Student: What surface does this minibinder cover?

Tutor: It lies across the exposed face of the beta sheet of CyaY, a bacterial iron-sulfur cluster assembly protein, and reaches the neighbouring loops. All structures and binding effects discussed here are computed predictions, not measurements.

Student: The target sequence is: MEETEFNTLAEATLARIERALDACAADIDYELQAGGVLELEFGDGSKIIINRHAAAREIWVAARSGGFHFRHEDGRWIGTRDGAELFEALGRLASDQAGEAVSFA

The starting binder is: QHRRLSPEEYQRLAARLGVTLTAPPTASSPEDDVVIIYALLMNQWAQQHGGSPTDEEFDELWREAKRHYEELAQ

Predicted structure:
Amino acid sequence: MEETEFNTLAEATLARIERALDACAADIDYELQAGGVLELEFGDGSKIIINRHAAAREIWVAARSGGFHFRHEDGRWIGTRDGAELFEALGRLASDQAGEAVSFA
Amino acid sequence: QHRRLSPEEYQRLAARLGVTLTAPPTASSPEDDVVIIYALLMNQWAQQHGGSPTDEEFDELWREAKRHYEELAQ
């Protein structure tokens, strides 16, 4: 995957995450920071940090439970360690930190 | 036991790692400070390497983040 293609896909993915958060009833604030880093903040002050690393062609997620990285495969972002789909994994992580069900699907 | 790190401590850590701190972090617990440090170390890794860390390298970054927190929070 070319770097330009990766950047386009990653930007679309972050935008989709932002739209899901705008529609979400849970108390989750977000900020897209310089460098394309998306930071989520939950009601208890905990965070999820979603970053992209073009050199690796990956999206990296740091959450309370640990770090996760995802590579684009066949129109989906797939966890390199466990094969989990990004939006499913992010839903689990955000639900845990919000204390209520959160979906990005 | 476990205190939150100050903005000054984060700025000093980011400078030492050679990464940019884009916003002052706020954390509700020491575990959240570790998450923030881990994100900084991942950025440092990406600046220094052209590929993905192995699972063991990823786990070492998590352990390193904990060590940085403990060093700063004493």

The first candidate combines Asp32Leu, Tyr38Phe, Ser52Ala and Asp55Glu. Originally, Asp32 touches target Ser46, Tyr38 rests on target Ala62 and Gly67, Ser52 hydrogen-bonds to target Glu58 and His69, and Asp55 has a salt bridge and a backbone hydrogen bond with target Arg81. What happens?

Tutor: Predicted affinity decreases sharply, so the starting design remains the current lead. No reliable bound arrangement emerges, and no single edit can be blamed.

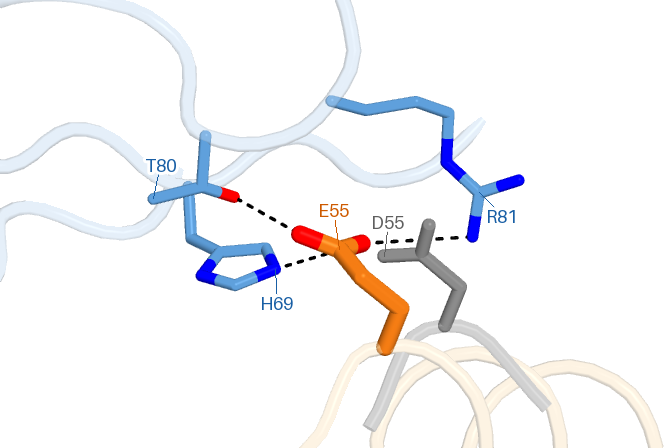
Asp55Glu is shown near target His69, Thr80 and Arg81, with the old side chain gray, the new one orange and target residues blue. Dashes in these pictures mark polar contacts in a single prediction; the text follows the consensus of the predictions, so the two can differ.

Student: What about Ala23Asn, Val35Lys, Ala39Met and Trp62Tyr? Ala23 grazes target Gln33, Val35 sits against target Ala62 and Ala63, Ala39 meets target Ile49, and Trp62 covers target Gly66.

Tutor: The set is predicted to be strongly deleterious, and its contacts cannot be trusted. Burying a charge at binder position 35 or crowding position 39 might be responsible.

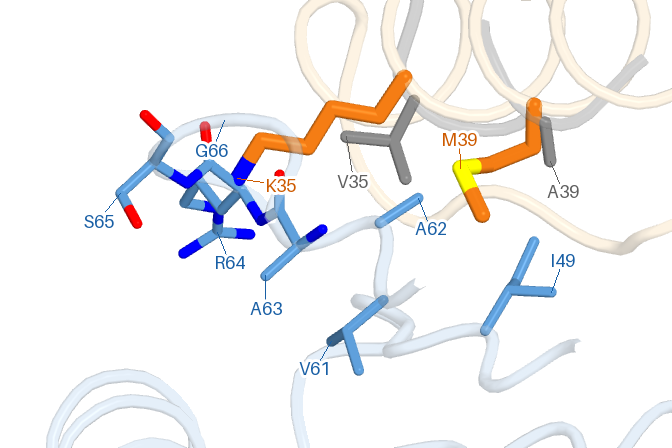
Val35Lys and Ala39Met are overlaid on the earlier pose, near target Ile49, Ala62 and Ala63.

Student: In the binder's third helix, Phe58 leans on target Trp60 and His69. What does Phe58Met do?

Tutor: The modelled interaction gets stronger, and this becomes the current lead. Met58 keeps the contact with target His69, which binder Pro53 now also touches, while binder Trp45 leaves target Trp60. A flexible side chain may let the neighbouring loop settle closer.

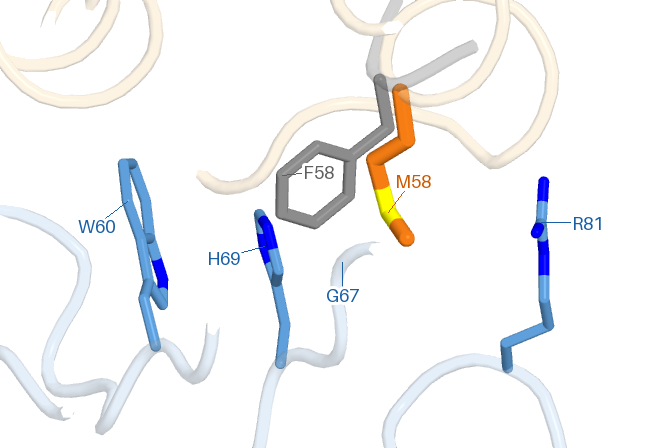
Phe58Met is shown with target Trp60, Gly67, His69 and Arg81.

Student: And Asp32Glu, in the second helix? In the current lead, Asp32 touches target Ser46 and forms a salt bridge with target Arg64.

Tutor: It is predicted to impair binding. Glu32 keeps target Ser46 and hydrogen-bonds to the backbone of target Lys47, but the salt bridge goes, as does binder Thr26's hydrogen bond to that lysine. The longer side chain may fit this spot poorly.

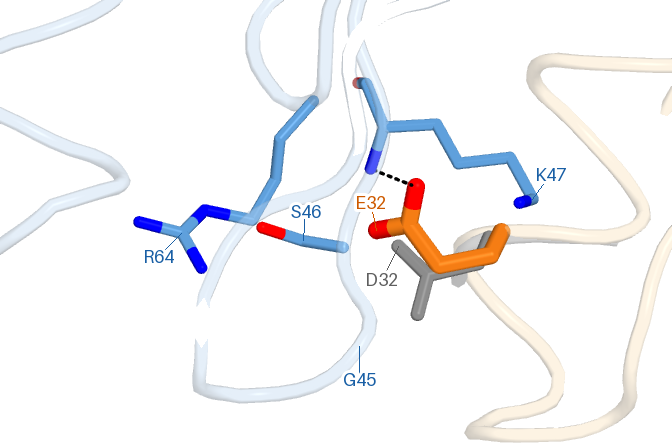
Asp32Glu appears beside target Gly45, Ser46, Lys47 and Arg64.

Student: Binder Glu31 also pairs with target Arg64. How does Glu31Arg fare?

Tutor: Predicted affinity decreases. Arg31 finds no lasting partner, and binder Thr26 again loses its hydrogen bond. The charge reversal probably turns attraction into repulsion.

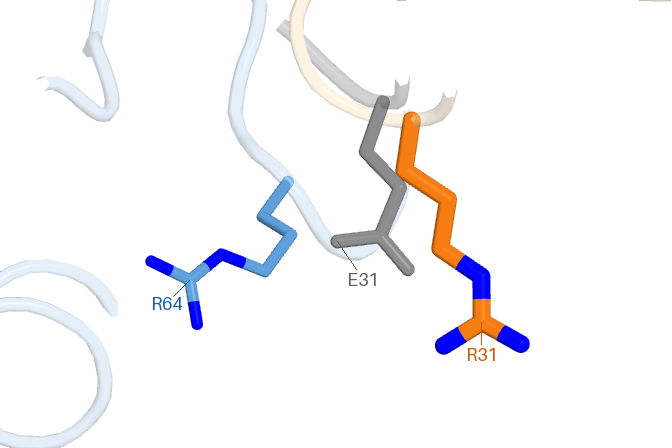
Glu31Arg is drawn with target Arg64.

Student: Suppose Ser29Gln, Val35His, Met42Tyr and Met58Asn come together. Ser29 brushes target Arg64, Val35 covers target Ala62 and Ala63, Met42 meets target Trp60 and His69, and Met58 shares that histidine.

Tutor: This candidate is far inferior by the score, with no dependable placement on the target. Three nonpolar contact residues gain polar groups at once, which may spoil the packing.

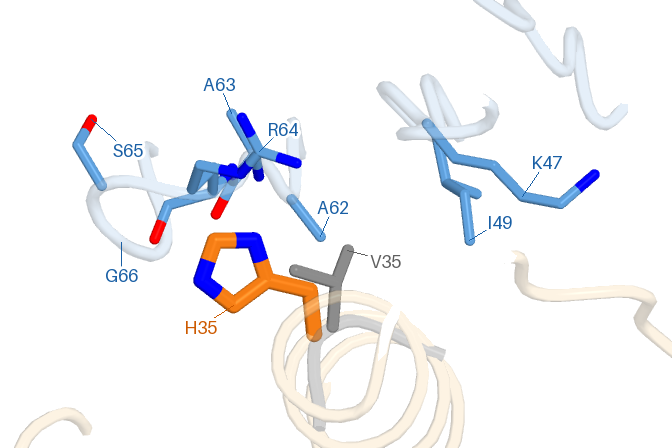
Val35His is overlaid on the earlier pose, near target Lys47, Ile49, Ala62 and Ala63.

Student: What of Ser52His, in the loop between the second and third helices? The serine hydrogen-bonds to target Glu58.

Tutor: The modelled interaction gets weaker. His52 keeps that bond and adds packing against target Glu58, His69 and Thr80, but binder Ala46 loses target Trp60. Accommodating the ring may shift the helix, so extra local contacts can cost something elsewhere.

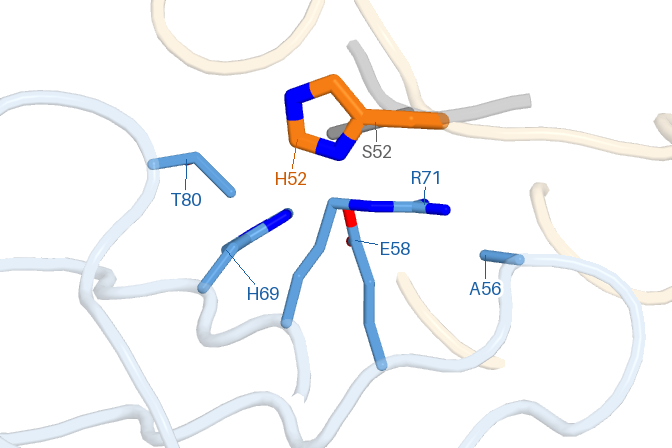
Ser52His is shown among target Glu58, His69, Arg71 and Thr80.

Student: Consider Ser28Val, Asp32Asn, Ile36Met and Ala39Ser. Ser28 hydrogen-bonds to the backbone of target Asp44, Asp32 engages target Ser46 and Arg64, Ile36 lies along target Lys47, and Ala39 meets target Ile49.

Tutor: Together they are predicted to be deleterious. Val28 has no stable contact, and Asn32 trades the salt bridge for hydrogen bonds to the backbone of target Gly45 and Lys47. Met36 reaches target Ile49, which Ser39 only skims. The losses plausibly outweigh the gains, but their shares are unknown.

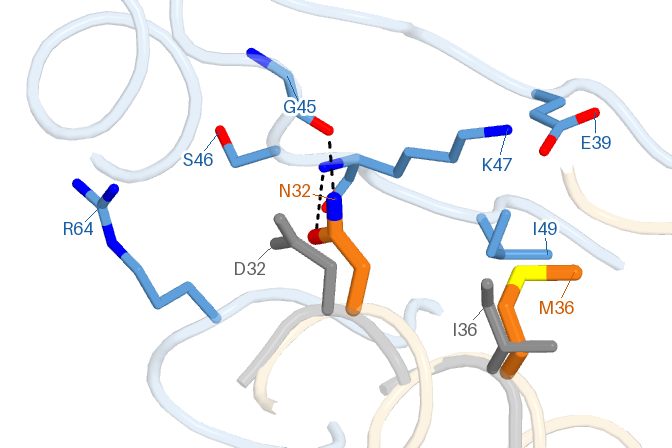
Asp32Asn and Ile36Met appear with target Gly45, Ser46, Lys47, Ile49 and Arg64.

Student: Binder Trp62, in the third helix, lies over target Gly66. What follows from Trp62Ile?

Tutor: Predicted affinity decreases. Ile62 hardly reaches target Gly66 and Gly67. Glycines leave their backbone exposed, and a broad ring probably covers it better than a short, branched side chain.

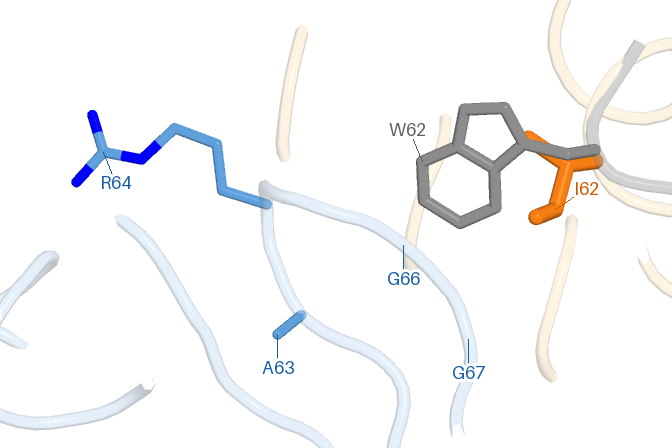
Trp62Ile is drawn near target Ala63, Arg64, Gly66 and Gly67.

Student: How about Ala23Lys, Pro25Tyr, Glu31Asp and Asp32Gly? Loop residues Ala23 and Pro25 have no consistent target contact, binder Glu31 and Asp32 both pair with target Arg64, and Asp32 also touches target Ser46.

Tutor: The combination is predicted to improve binding, and all four edits enter the current lead. Lys23 forms a salt bridge with target Glu39 and touches target Gln33, to which Tyr25 hydrogen-bonds. Asp31 holds target Arg64, while Gly32 makes little contact. Binder Ser28 and Ser29 gain hydrogen bonds to target Glu41 and the Gly45 backbone, respectively, though binder Thr26 loses its own. The newly engaged loop may explain the gain, but no edit is isolated.

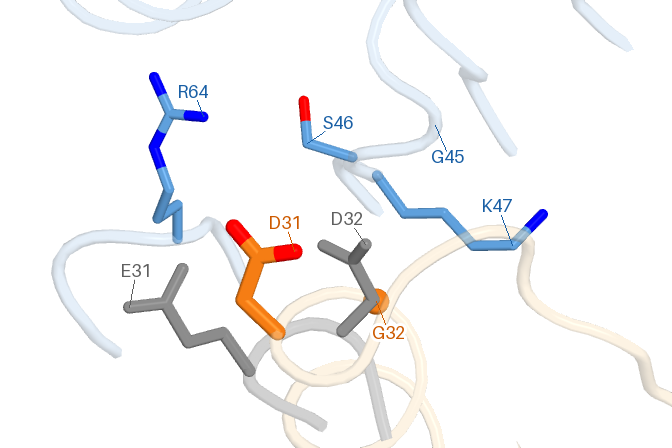
Asp32Gly and Glu31Asp are shown with target Gly45, Ser46, Lys47 and Arg64.

Student: Take Gly51Tyr, Ser52Lys, Pro53Leu and Met58Trp. Gly51 grazes target Ala56 and Trp60, Ser52 bonds to target Glu58, Pro53 rests on target Trp60 and His69, and Met58 touches the same histidine.

Tutor: The modelled interaction gets much weaker, leaving no credible complex to inspect. Four larger side chains may overcrowd this patch, and losing glycine and proline could reshape the loop.

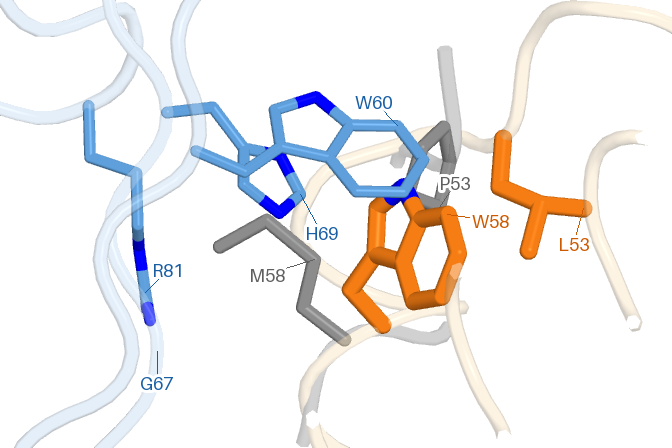
Met58Trp and Pro53Leu appear beside target Trp60, Gly67, His69 and Arg81.

Student: And Met58His alone, where the methionine contacts target His69?

Tutor: That is inferior by the score. His58 touches and hydrogen-bonds to target His69, but binder Pro53 loses its contact there. As with phenylalanine, a rigid ring at position 58 may keep the proline away.

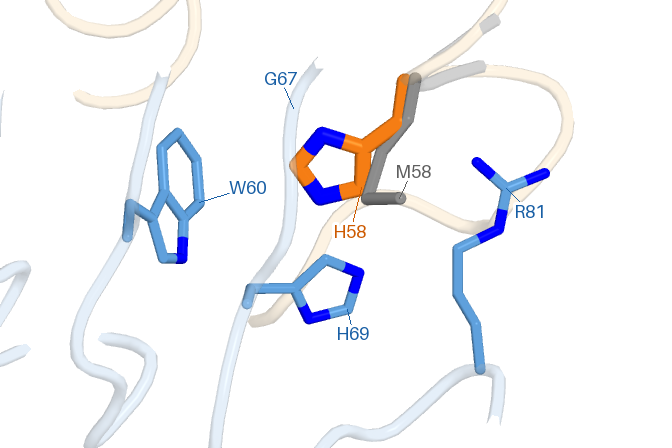
Met58His is drawn with target Trp60, Gly67, His69 and Arg81.

Student: Binder Ala46, in the second helix, sits against target His53 and Trp60. What does Ala46Leu do?

Tutor: It is predicted to impair binding. Leu46 keeps target His53 but loses Trp60, although binder Ala27 gains contact with target Lys47. Leucine is probably too large to nestle against both rings.

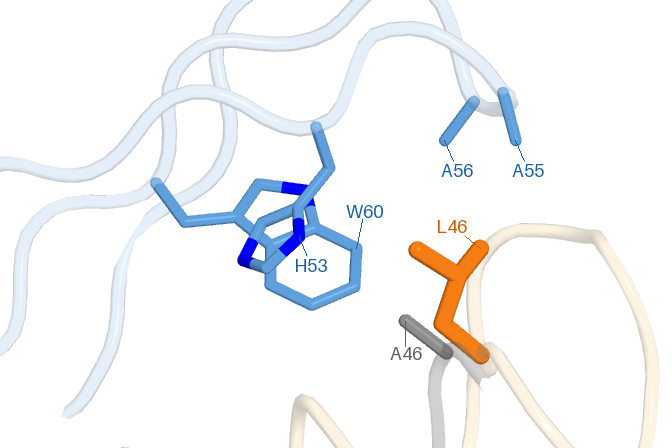
Ala46Leu is shown near target His53, Ala55, Ala56 and Trp60.

Student: One turn earlier, binder Met42 lies on target Trp60. What about Met42Arg?

Tutor: Predicted affinity decreases steeply, and the binder has no convincing docked position. This single edit suggests that the site needs nonpolar packing and tolerates a buried charge poorly.

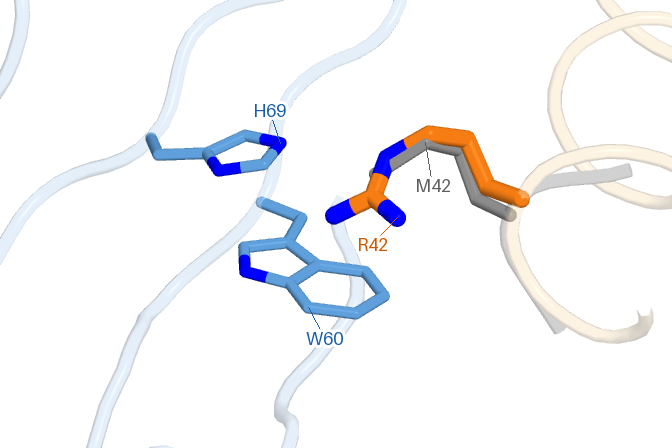
Met42Arg appears with target Trp60 and His69.

Student: How does Gly51Leu compare? That loop glycine only skims target Ala56 and Trp60.

Tutor: It is predicted to be neutral and is not kept. Leu51 just brushes target Ala56, so it probably adds little buried surface. Elsewhere some packing appears, including binder Trp62 against target Arg64, while binder Asp55 loses its salt bridge.

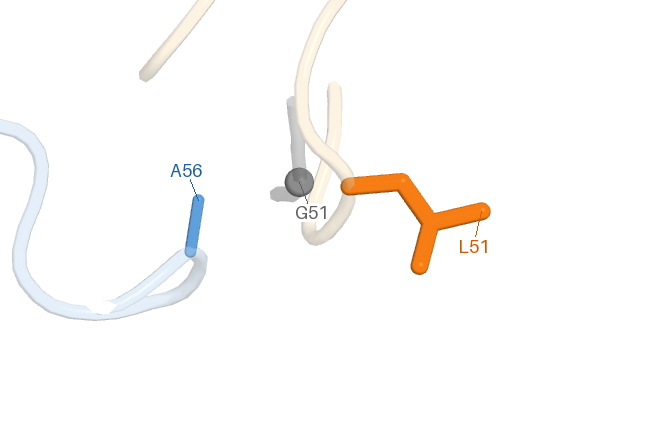
Gly51Leu is drawn beside target Ala56.

Student: What about Asp55Glu by itself? In the third helix, Asp55 holds target Arg81 through packing, a salt bridge and a backbone hydrogen bond.

Tutor: Predicted affinity is essentially unchanged, and the current lead keeps aspartate. Glu55 loses the hydrogen bond but retains the packing and salt bridge, which apparently suffice. This edit alone is therefore unlikely to explain the first candidate's result.

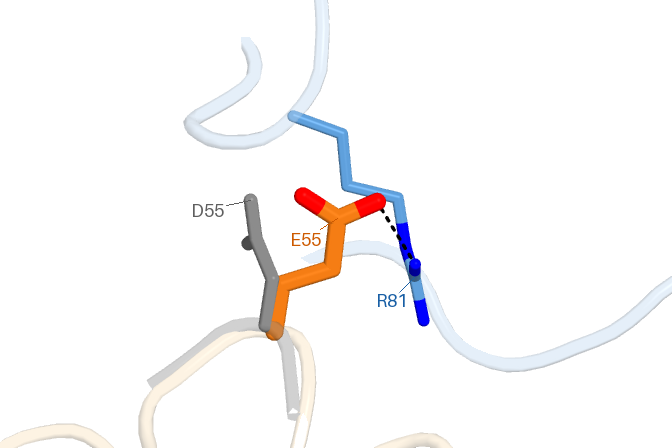
Asp55Glu is shown with target Arg81.

Student: Binder Tyr38, in the second helix, rests on target Ala62 and Gly67. What happens with Tyr38Met?

Tutor: The edit is predicted to be beneficial and joins the current lead. Met38 keeps only target Ala62, but binder Ser52 gains a hydrogen bond to target Arg71, binder Pro53 a backbone hydrogen bond to target His69, and binder Tyr25 packing against target Gln33. Binder Asp55 loses its salt bridge, and binder Ser28 its contact with target Gly45. A slimmer side chain may let the binder reseat itself.

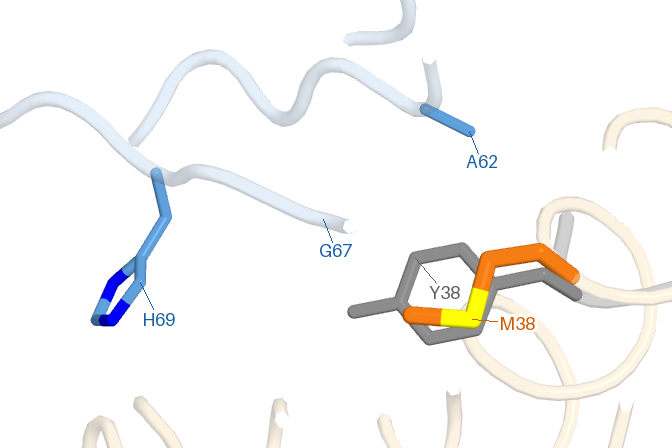
Tyr38Met appears near target Ala62, Gly67 and His69.

Student: And Lys23Tyr, Asp31Leu, Met38Gln and Thr54Leu? Lys23 now pairs with target Glu31 and Glu39, Asp31 pairs with target Arg64, Met38 touches target Ala62, and Thr54 grazes target His69.

Tutor: These are predicted to impair binding severely, with no trustworthy arrangement to examine. Removing salt bridges while making a packing residue polar is a plausible cause, though the effects cannot be separated.

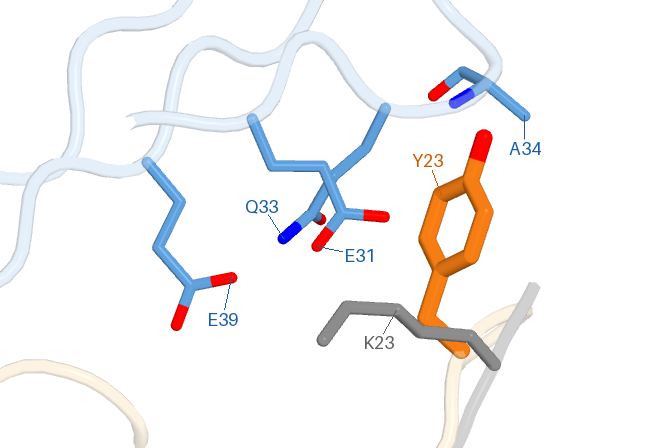
Lys23Tyr is overlaid on the earlier pose, near target Glu31, Gln33, Ala34 and Glu39.

Student: Which design is best overall?

Tutor: The one carrying Ala23Lys, Pro25Tyr, Glu31Asp, Asp32Gly, Tyr38Met and Phe58Met. It is far superior to the start by the score, and its interface is predicted with confidence. Its sequence is: QHRRLSPEEYQRLAARLGVTLTKPYTASSPDGDVVIIMALLMNQWAQQHGGSPTDEEMDELWREAKRHYEELAQ

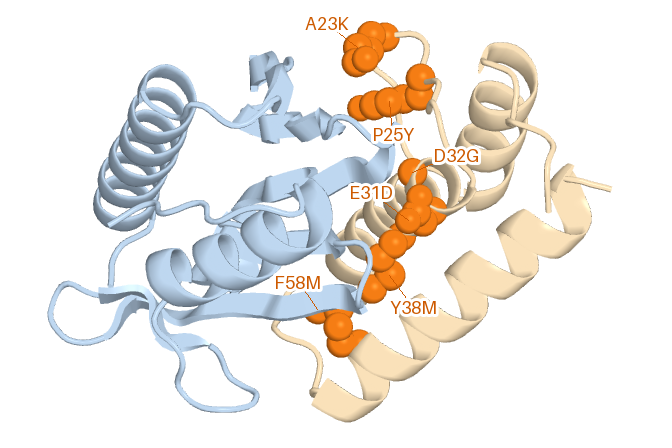
The whole final complex shows the target in pale blue and the binder in pale orange, with side chains that differ from the start as orange spheres.

Student: So what does this target want from a binder?

Tutor: The predictions favor a nonpolar helix face against the sheet, with binder Val35, Met38 and Ala39 over the patch around target Ile49 and Ala62, and binder Met42 and a small Ala46 on target Trp60. They prefer flexible methionine to the rings tried at binder positions 38 and 58, but broad tryptophan at position 62, over target Gly66.

Around that core, they favor complementary polar groups. Binder Asp31 faces target Arg64, binder Asp59 faces target Arg81, and a compact Ser52 bonds to target Glu58, His69 and Arg71, with binder Pro53 packed alongside. Binder Lys23 and Tyr25 engage target Glu31, Glu39 and Gln33, though their support comes only from a combined edit.

The predictions argue against arginine at binder positions 31 and 42, added bulk at 46 and 52, a longer acid at 32, and replacing several core residues with polar ones at once.